A surface built largely from helices, with methionines and leucines lying among charged side chains, poses a problem of both fit and chemistry. A binder has to cover the greasy parts without crowding them, and give any polar group it buries a partner. Here that surface belongs to an HTH MerR-type domain-containing protein from Psychrobacter, and the binder is an antibody Fv. All structures and binding effects below are computed, and only experiments could confirm them.

The target sequence: MNIKELTETVGLSRDTIRFYEREGLISSPSRKSNGYRDYDNRIVEQLNMIIMAKELGFTLKEIRELTELLYSNNLTQSQMGEKLLEKTSKLKLRF

The starting antibody: VH: EVQLLESGGGLVQPGGSLRLSCAASGFTISLFSMSWVRQAPGKGLEWVSTISQAFGLMYDAESVKGRFTISRDNSKNTLYLQMNSLRAEDTAVYYCAKGIVRMSGGRIRYYMDPWGQGTLVTVSS VL: QSALTQPRSVSGSPGQSVTISCTGTRSDIGEDASISWYQQHPGKAPKVIIYDNSERASGVPDRFSGSKSGNTASLTISGLQAEDEADYYCSARGLFGSLFGGGTKVTVL

Predicted structure:
């Protein structure tokens, strides 16, 4: 998908997405044959993880540490989710 | 276009089980928060269960906790609700809904758009 | 399960304005909560009309407006039309779940 479709899919601005790319929190997109960036579902998943971690009250530093564990280690998304919940007190998001 | 179609509703006896399906088209279901919301005849909307867009986190309303299980099959692009130990008060139209995320002012906002047409579950002797 | 309190009904004549309140606790609808409003016509699925307290969903006429102050959100329908006759639900939505108000029936006289 292109950058416009990505912003609509994840609900983030272009500047925010590019900031996360510069910070190494998401993978760099591949290029299509026409030279435009081609964002795949893996990048969407990475952005969704950042969004949820921020909602749980994590700082960007903490998010970087967690994503490094996820991307370089064999933790599943489910296993990472359990660790996130263990480290947070009950959040203001009750349900 | 984005569409959601619920199925699997019907008549079931108290204590019985039923599995609802919500077939999604026009988007990849695993990339979005997905919810079940129900509406008893003549009553208001009641949130039932949500599966998150990341980490596979599942949350249930207190009224259904331990009895209902939300899940999805990404290969079929389908959301499920497994309903066990059904009671008369579970009688409702069950909707699935796609979660929409918007970030504004550094805060994350959610709403549900679109909703499916719903499927009727009747729990009666 | 009506943690968010709405009036049961409101009515108005065509062209008038009606306002629906939605009140809850600080934890449910307070300072940081993002409130959405859903419209439901008889026999139809709900449809979002307002999200994030005041933002209109795509295709929603500008006669629909939302606001939130303190622990109360409000939906105002100005220039009331016959097609606005429906049930309206407020909702407080977090990442992990939602609360709905009890619903308000809008009657156009």
């Amino acid at each position: 998908m292109n950058i416009k479709e990505l912003t609509e899919t994840v609900g983030l601005s272009r500047d925010t997405i590019r900031f996360y790319e510069r910070e190494g929190l998401i993978s760099s997109p591949s290029r299509k044959s026409n030279g435009y960036r081609d964002y795949d579902n893996r990048i969407v998943e990475q952005l969704n993880m950042i969004i949820m971690a921020k909602e749980l009250g994590f700082t960007l530093k903490e998010i970087r540490e967690l994503t490094e564990l996820l991307y370089s280690n064999n933790l599943t998304q489910s296993q990472m989710g359990e660790k996130l919940l263990e480290k947070t007190s009950k959040l203001k998001l009750r349900f | 276009e984005v569409q959601l179609l619920e199925s699997g509703g019907g008549l079931v006896q108290p204590g019985g089980s039923l599995r609802l399906s919500c077939a999604a088209s026009g988007f990849t279901i695993s990339l979005f928060s997905m919810s079940w919301v129900r509406q008893a005849p003549g009553k208001g909307l009641e949130w039932v269960s949500t599966i998150s867009q990341a980490f596979g986190l599942m949350y249930d309303a207190e009224s259904v906790k331990g009895r209902f299980t939300i899940s999805r099959d990404n290969s079929k692009n389908t959301l499920y609700l497994q309903m066990n130990s059904l009671r008369a008060e579970d009688t409702a139209v069950y909707y699935c809904a796609k979660g929409i995320v918007r970030m504004s002012g550094g805060r994350i906002r959610y709403y549900m758009d679109p909703w499916g047409q719903g499927t009727l579950v009747t729990v009666s002797s | 399960q009506s943690a968010l309190t709405q009036p049961r009904s409101v009515s108005g004549s065509p062209g008038q304005s009606v306002t629906i309140s939605c009140t809850g606790t600080r934890s449910d609808i307070g300072e940081d909560a993002s409130i959405s409003w859903y419209q439901q016509h008889p026999g139809k699925a709900p449809k979002v009309i307002i999200y994030d307290n005041s933002e209109r969903a795509s295709g929603v006429p500008d006669r629909f407006s939302g606001s939130k102050s303190g622990n109360t959100a409000s939906l105002t329908i100005s220039g009331l039309q016959a097609e606005d006759e429906a049930d309206y639900y407020c909702s407080a939505r977090g990442l992990f779940g939602s609360l709905f108000g009890g619903g308000t029936k809008v009657t156009v006289l």

Residues are numbered sequentially along each chain, and antibody positions are marked heavy or light. Each design is built on and compared with the template, the best design so far.

The first design has tyrosine in place of heavy Leu31, in CDR-H1, and the modelled interface improves. Leucine lies against target Asn41, Val44 and Glu45, with a backbone hydrogen bond to Asn48. Tyrosine keeps that bond and trades Glu45 for Thr9, so its broad ring may span this partly polar patch better. This becomes the template.

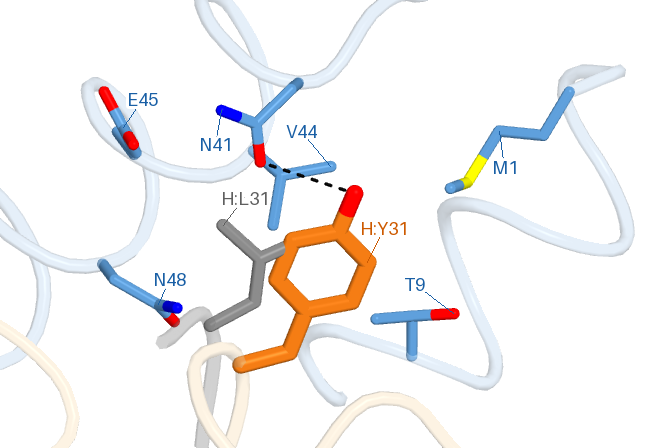
Tyrosine (orange) in place of heavy Leu31 (gray), with target Thr9, Asn41, Val44 and Asn48 in blue. In every panel, a dashed line is a polar contact in that particular model; the description keeps to bonds found in a majority of the models.

Aspartate in place of heavy Gln53, with threonine in place of heavy Tyr59, is expected to hurt badly. In the template these CDR-H2 residues rest on target Asn48 and Leu85, respectively. The variant has no reliable pose, but both side chains are shorter and may no longer reach their partners.

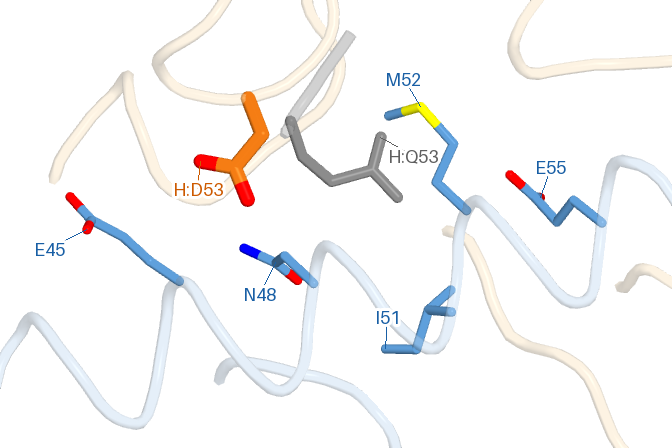
Aspartate in place of heavy Gln53, overlaid on the template's pose near target Asn48 and Met52.

With isoleucine in place of heavy Leu57, glutamate in place of heavy Val101 and valine in place of light Ser98, the modelled interface deteriorates sharply. Heavy Leu57 normally covers target Met52, Gly81 and Leu85, heavy Val101 grazes Val10, Gly11 and Ile51, and light Ser98 has no lasting contact. No dependable pose emerges. A charge beside those nonpolar residues is a plausible cause, though it is not tested alone.

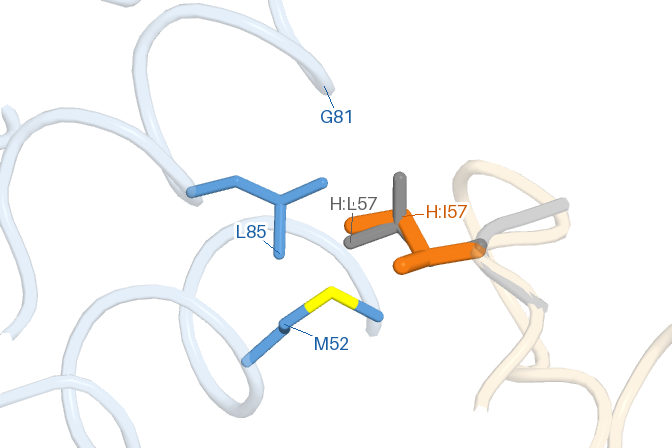
Isoleucine in place of heavy Leu57, overlaid on the template's pose by target Met52, Gly81 and Leu85.

Leucine in place of heavy Ser52 is predicted to hurt severely. The small CDR-H2 serine sits against target Met52, and with leucine the model cannot settle on a binding mode. A greasy side chain might seem a natural partner for methionine, but there is probably too little room.

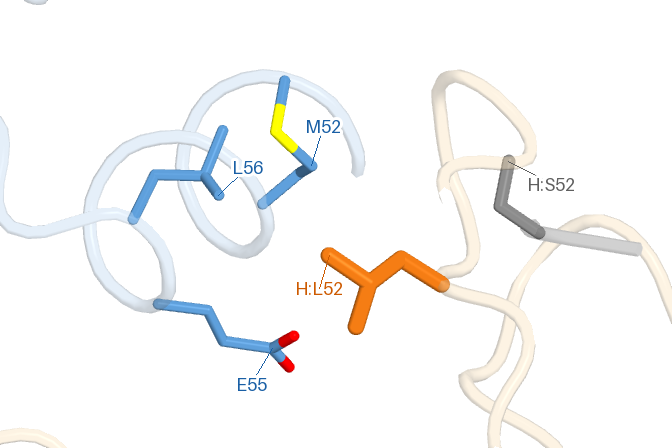
Leucine in place of heavy Ser52, with target Met52, Glu55 and Leu56.

Tyrosines in place of heavy Met103 and Ile108, plus tryptophan in place of light Ser98, leave the modelled interface about level. In CDR-H3, heavy Tyr103 retains the backbone-to-backbone hydrogen bond with target Gly11 and the contact with Leu12, and now hydrogen-bonds to Lys54. Heavy Tyr108 goes from touching target Ile51 to bonding with the backbone of Ile51 and Glu55, while light Trp98 finds no steady partner. The new bonds may only repay the cost of shedding water, and the template stands.

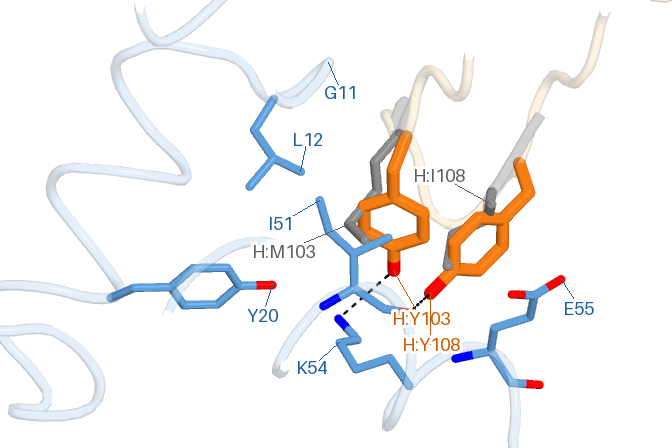
Tyrosines in place of heavy Met103 and Ile108, with target Gly11, Leu12, Ile51, Lys54 and Glu55.

Next come histidine in place of heavy Gln53 and phenylalanine in place of heavy Ile108, a pair expected to hurt greatly. Rigid rings replace the side chains that meet target Asn48 and Ile51, and the pose becomes uncertain. Since heavy 108 has just accommodated a ring, suspicion leans toward the histidine.

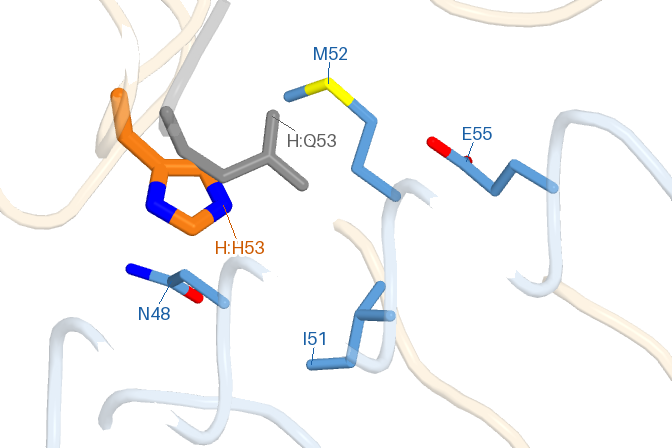
Histidine in place of heavy Gln53, overlaid on the template's pose near target Asn48, Ile51 and Met52.

The modelled interface deteriorates steeply with isoleucine in place of heavy Tyr31 and glutamate in place of heavy Val101. No trustworthy pose is found. The ring that reaches target Thr9 is gone, and an acid again sits near Val10 and Ile51. Both designs with this glutamate fare poorly, which suggests, without proving, that the spot disfavors it.

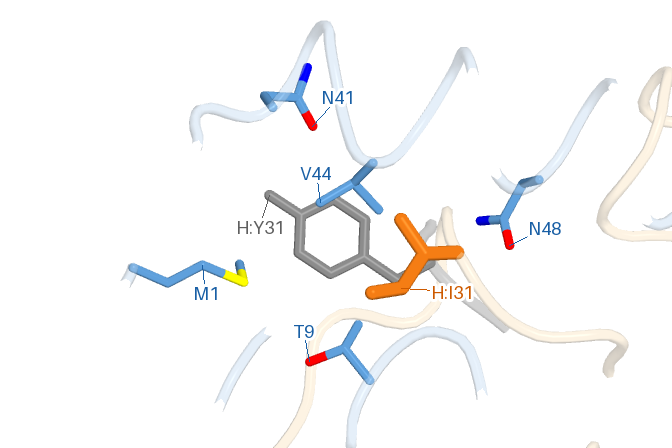
Isoleucine in place of heavy Tyr31, overlaid on the template's pose by target Thr9, Asn41 and Val44.

Phenylalanine in place of heavy Tyr31, with arginine in place of light Leu95, makes little predicted difference. Phenylalanine reproduces the contacts with target Thr9, Asn41, Val44 and Asn48, hinting that the ring matters more than the hydroxyl. In CDR-L3, arginine keeps target Leu56 and Leu93 and adds Thr88 and Phe95, but forms no salt bridge. The template is unchanged.

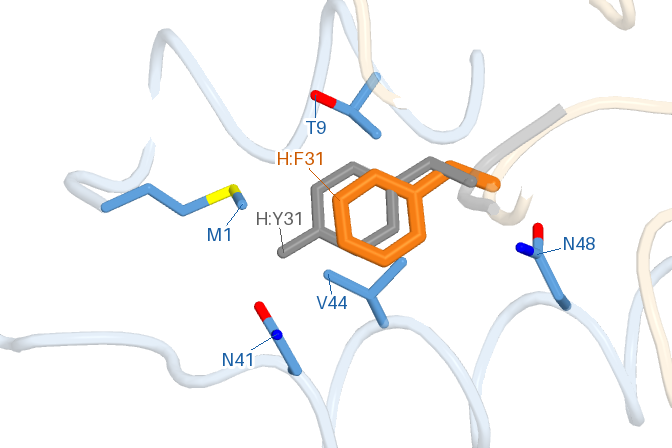
Phenylalanine in place of heavy Tyr31, with target Thr9, Asn41, Val44 and Asn48.

Pairing phenylalanine in place of heavy Tyr31 with tyrosine in place of heavy Phe55 is expected to hurt a great deal. Heavy Phe55, in CDR-H2, nestles among target Met49, Met52, Met80, Gly81 and Leu84, and the variant has no convincing pose. The first substitution seemed harmless in the previous design, so the likelier problem is a hydroxyl pushed into this oily pocket.

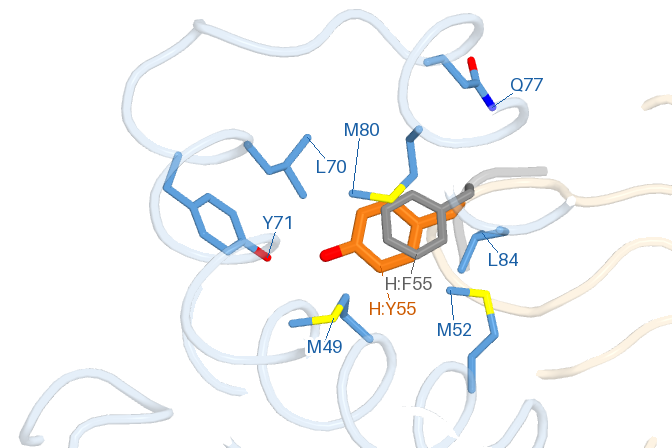
Tyrosine in place of heavy Phe55, among target Met49, Met52, Met80 and Leu84.

When leucine goes in place of heavy Phe55 and threonine in place of light Leu99, the modelled interface deteriorates drastically, and the pose is again unresolved. Leucine may underfill the methionine-lined pocket, while threonine offers less nonpolar surface to target Phe95, the partner of light Leu99. Either could be responsible.

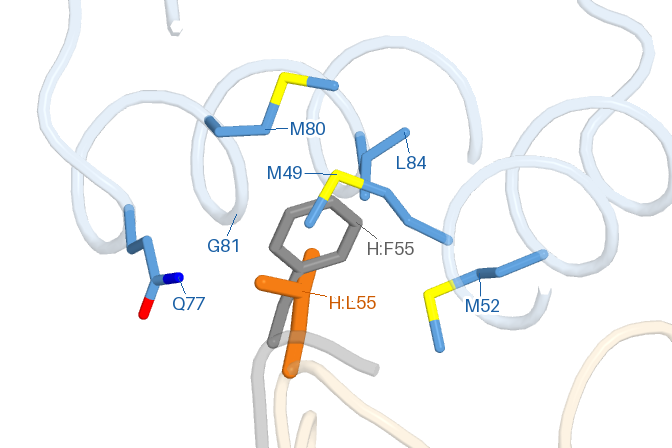
Leucine in place of heavy Phe55, among target Met49, Met52, Met80 and Leu84.

Asparagine in place of light Gly94, together with isoleucine in place of light Gly97, is expected to help. Light 97 previously had no steady partner and now leans on target Lys92, whereas light 94 loses its faint touch on Phe95. Nearby, light Leu95 gains target Leu91 and light Phe96 gains Glu55. Replacing the flexible glycines may reshape or stiffen CDR-L3, and both substitutions pass into the template.

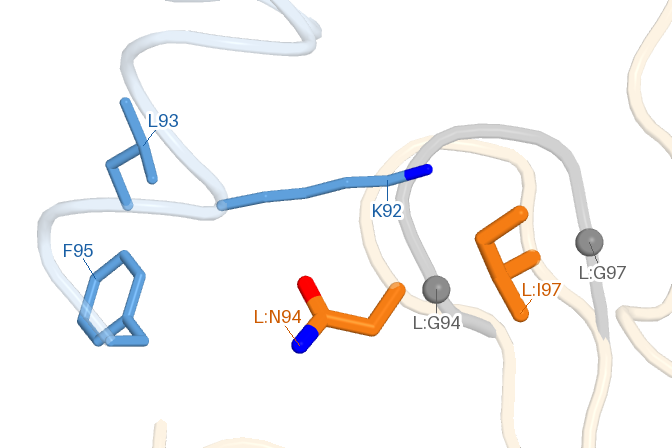
Asparagine and isoleucine in place of light Gly94 and Gly97, with target Lys92, Leu93 and Phe95.

With proline in place of heavy Ala54, the modelled interface deteriorates markedly. Proline keeps alanine's contacts with target Asn48 and Met52 and adds Glu45 and Met49. Elsewhere, light Asp32 gains a salt bridge to target Arg94, but light Arg93 loses one to Glu55, and heavy Ser52 and Leu57 let go of target Met52 and Leu84. These exchanges do not readily explain so large a drop; proline may strain the CDR-H2 backbone.

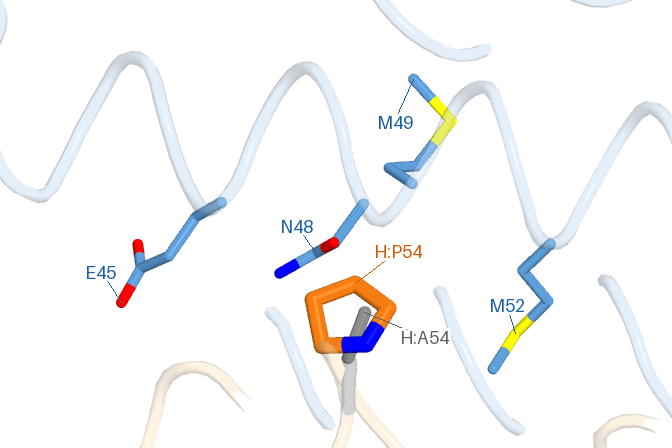
Proline in place of heavy Ala54, with target Glu45, Asn48, Met49 and Met52.

Another design has isoleucine in place of heavy Leu57, arginine in place of heavy Tyr110 and valine in place of light Leu95, and the modelled interface improves. Where tyrosine had no steady contact, the CDR-H3 arginine forms a salt bridge with target Glu55, taking over from light Arg93. Light 95 shifts from target Leu91 and Lys92 to Met52, Glu55 and Leu56, with a backbone hydrogen bond to Glu55. Heavy Ile57 keeps target Gly81, Leu84 and Leu85 but releases Met52. Closer engagement of Glu55 is an appealing explanation, though the credit is shared. All three join the template.

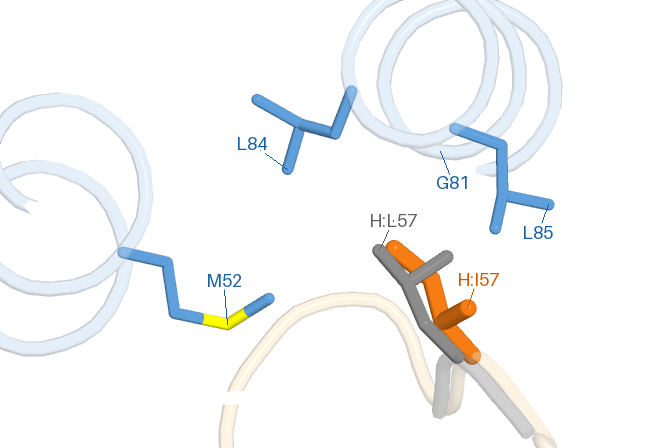
Isoleucine in place of heavy Leu57, with target Met52, Gly81, Leu84 and Leu85.

Tyrosine in place of heavy Ile108, with isoleucine in place of light Phe96, is expected to hurt. The tyrosine keeps target Ile51 and Glu55 and adds Lys54. At light 96, isoleucine retains target Thr88 and picks up Leu91 but gives up Met52 and Leu85, while heavy Phe55 slips from target Leu70 and Gln77. Heavy Tyr108 appeared earlier without net harm, so the missing light-chain ring is the likelier cause.

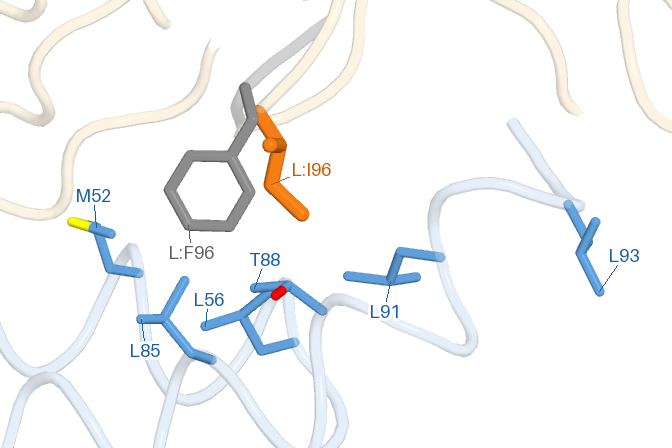
Isoleucine in place of light Phe96, with target Met52, Leu85, Thr88 and Leu91.

Leucine in place of heavy Tyr31, tyrosine in place of heavy Arg110 and leucine in place of light Val95 restore starting residues, and the modelled interface deteriorates substantially. Heavy 31 loses target Met1, Thr9 and the hydrogen bond it has by now formed with Asn41. Target Glu55 loses both the salt bridge from heavy 110 and the backbone bond from light 95. This fits the earlier gains without separating them.

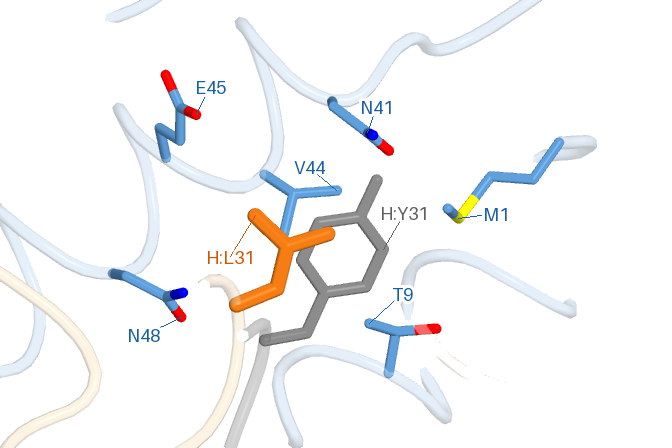
Leucine in place of heavy Tyr31, with target Met1, Thr9, Asn41 and Val44.

Leucine in place of heavy Phe32, alongside serine in place of light Arg93, is predicted to hurt considerably. The CDR-H1 phenylalanine rests on target Thr9, the arginine only brushes target Phe95, and the variant cannot be placed with confidence. Such modest contacts leave the loss unexplained, though either residue might support its loop's shape.

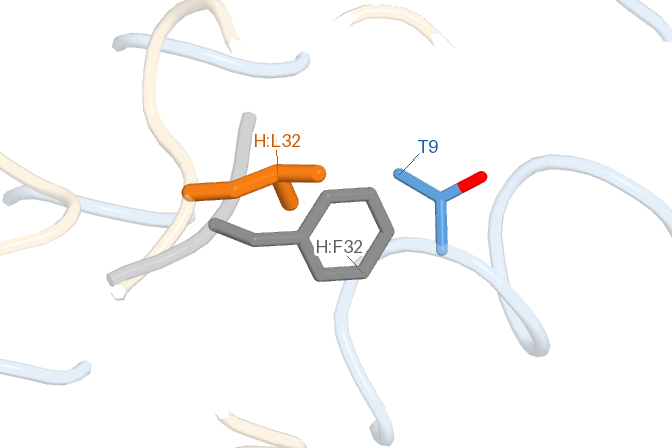
Leucine in place of heavy Phe32, overlaid on the template's pose beside target Thr9.

The best design overall carries heavy Tyr31, Ile57 and Arg110 with light Asn94, Val95 and Ile97. Its interface is modelled with confidence, and it is predicted to be far better than the start.

Its sequence: VH: EVQLLESGGGLVQPGGSLRLSCAASGFTISYFSMSWVRQAPGKGLEWVSTISQAFGIMYDAESVKGRFTISRDNSKNTLYLQMNSLRAEDTAVYYCAKGIVRMSGGRIRRYMDPWGQGTLVTVSS VL: QSALTQPRSVSGSPGQSVTISCTGTRSDIGEDASISWYQQHPGKAPKVIIYDNSERASGVPDRFSGSKSGNTASLTISGLQAEDEADYYCSARNVFISLFGGGTKVTVL

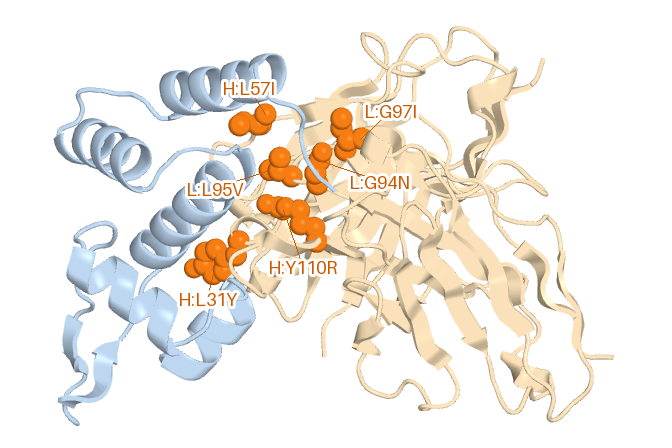
The final complex, with the target pale blue, the antibody pale orange and the substituted side chains as orange spheres.

For this target, the predictions favor nonpolar packing around Met52 with well-placed polar partners nearby. Heavy 55 suits phenylalanine in the pocket by target Met49, Met80 and Leu84, supported by an aliphatic heavy 57, an aromatic light 96, a small heavy Ser52 and Ala54, and heavy Gln53 against target Asn48. Heavy 31 favors a ring across target Thr9, Asn41 and Val44, with heavy Phe32 beside it. Target Glu55 is well served by arginine at heavy 110 together with valine at light 95, and heavy 103 holds target Gly11 through its backbone. Light Asn94, Ile97 and Leu99 end up gathered around target Phe95.

The predictions argue most directly against leucine at heavy 52 and proline at heavy 54. On evidence from combined substitutions, they also discourage an acid at heavy 101, replacing heavy Gln53, and enlarging or shrinking heavy Phe55. Extra contacts alone are no guarantee of a better modelled interface.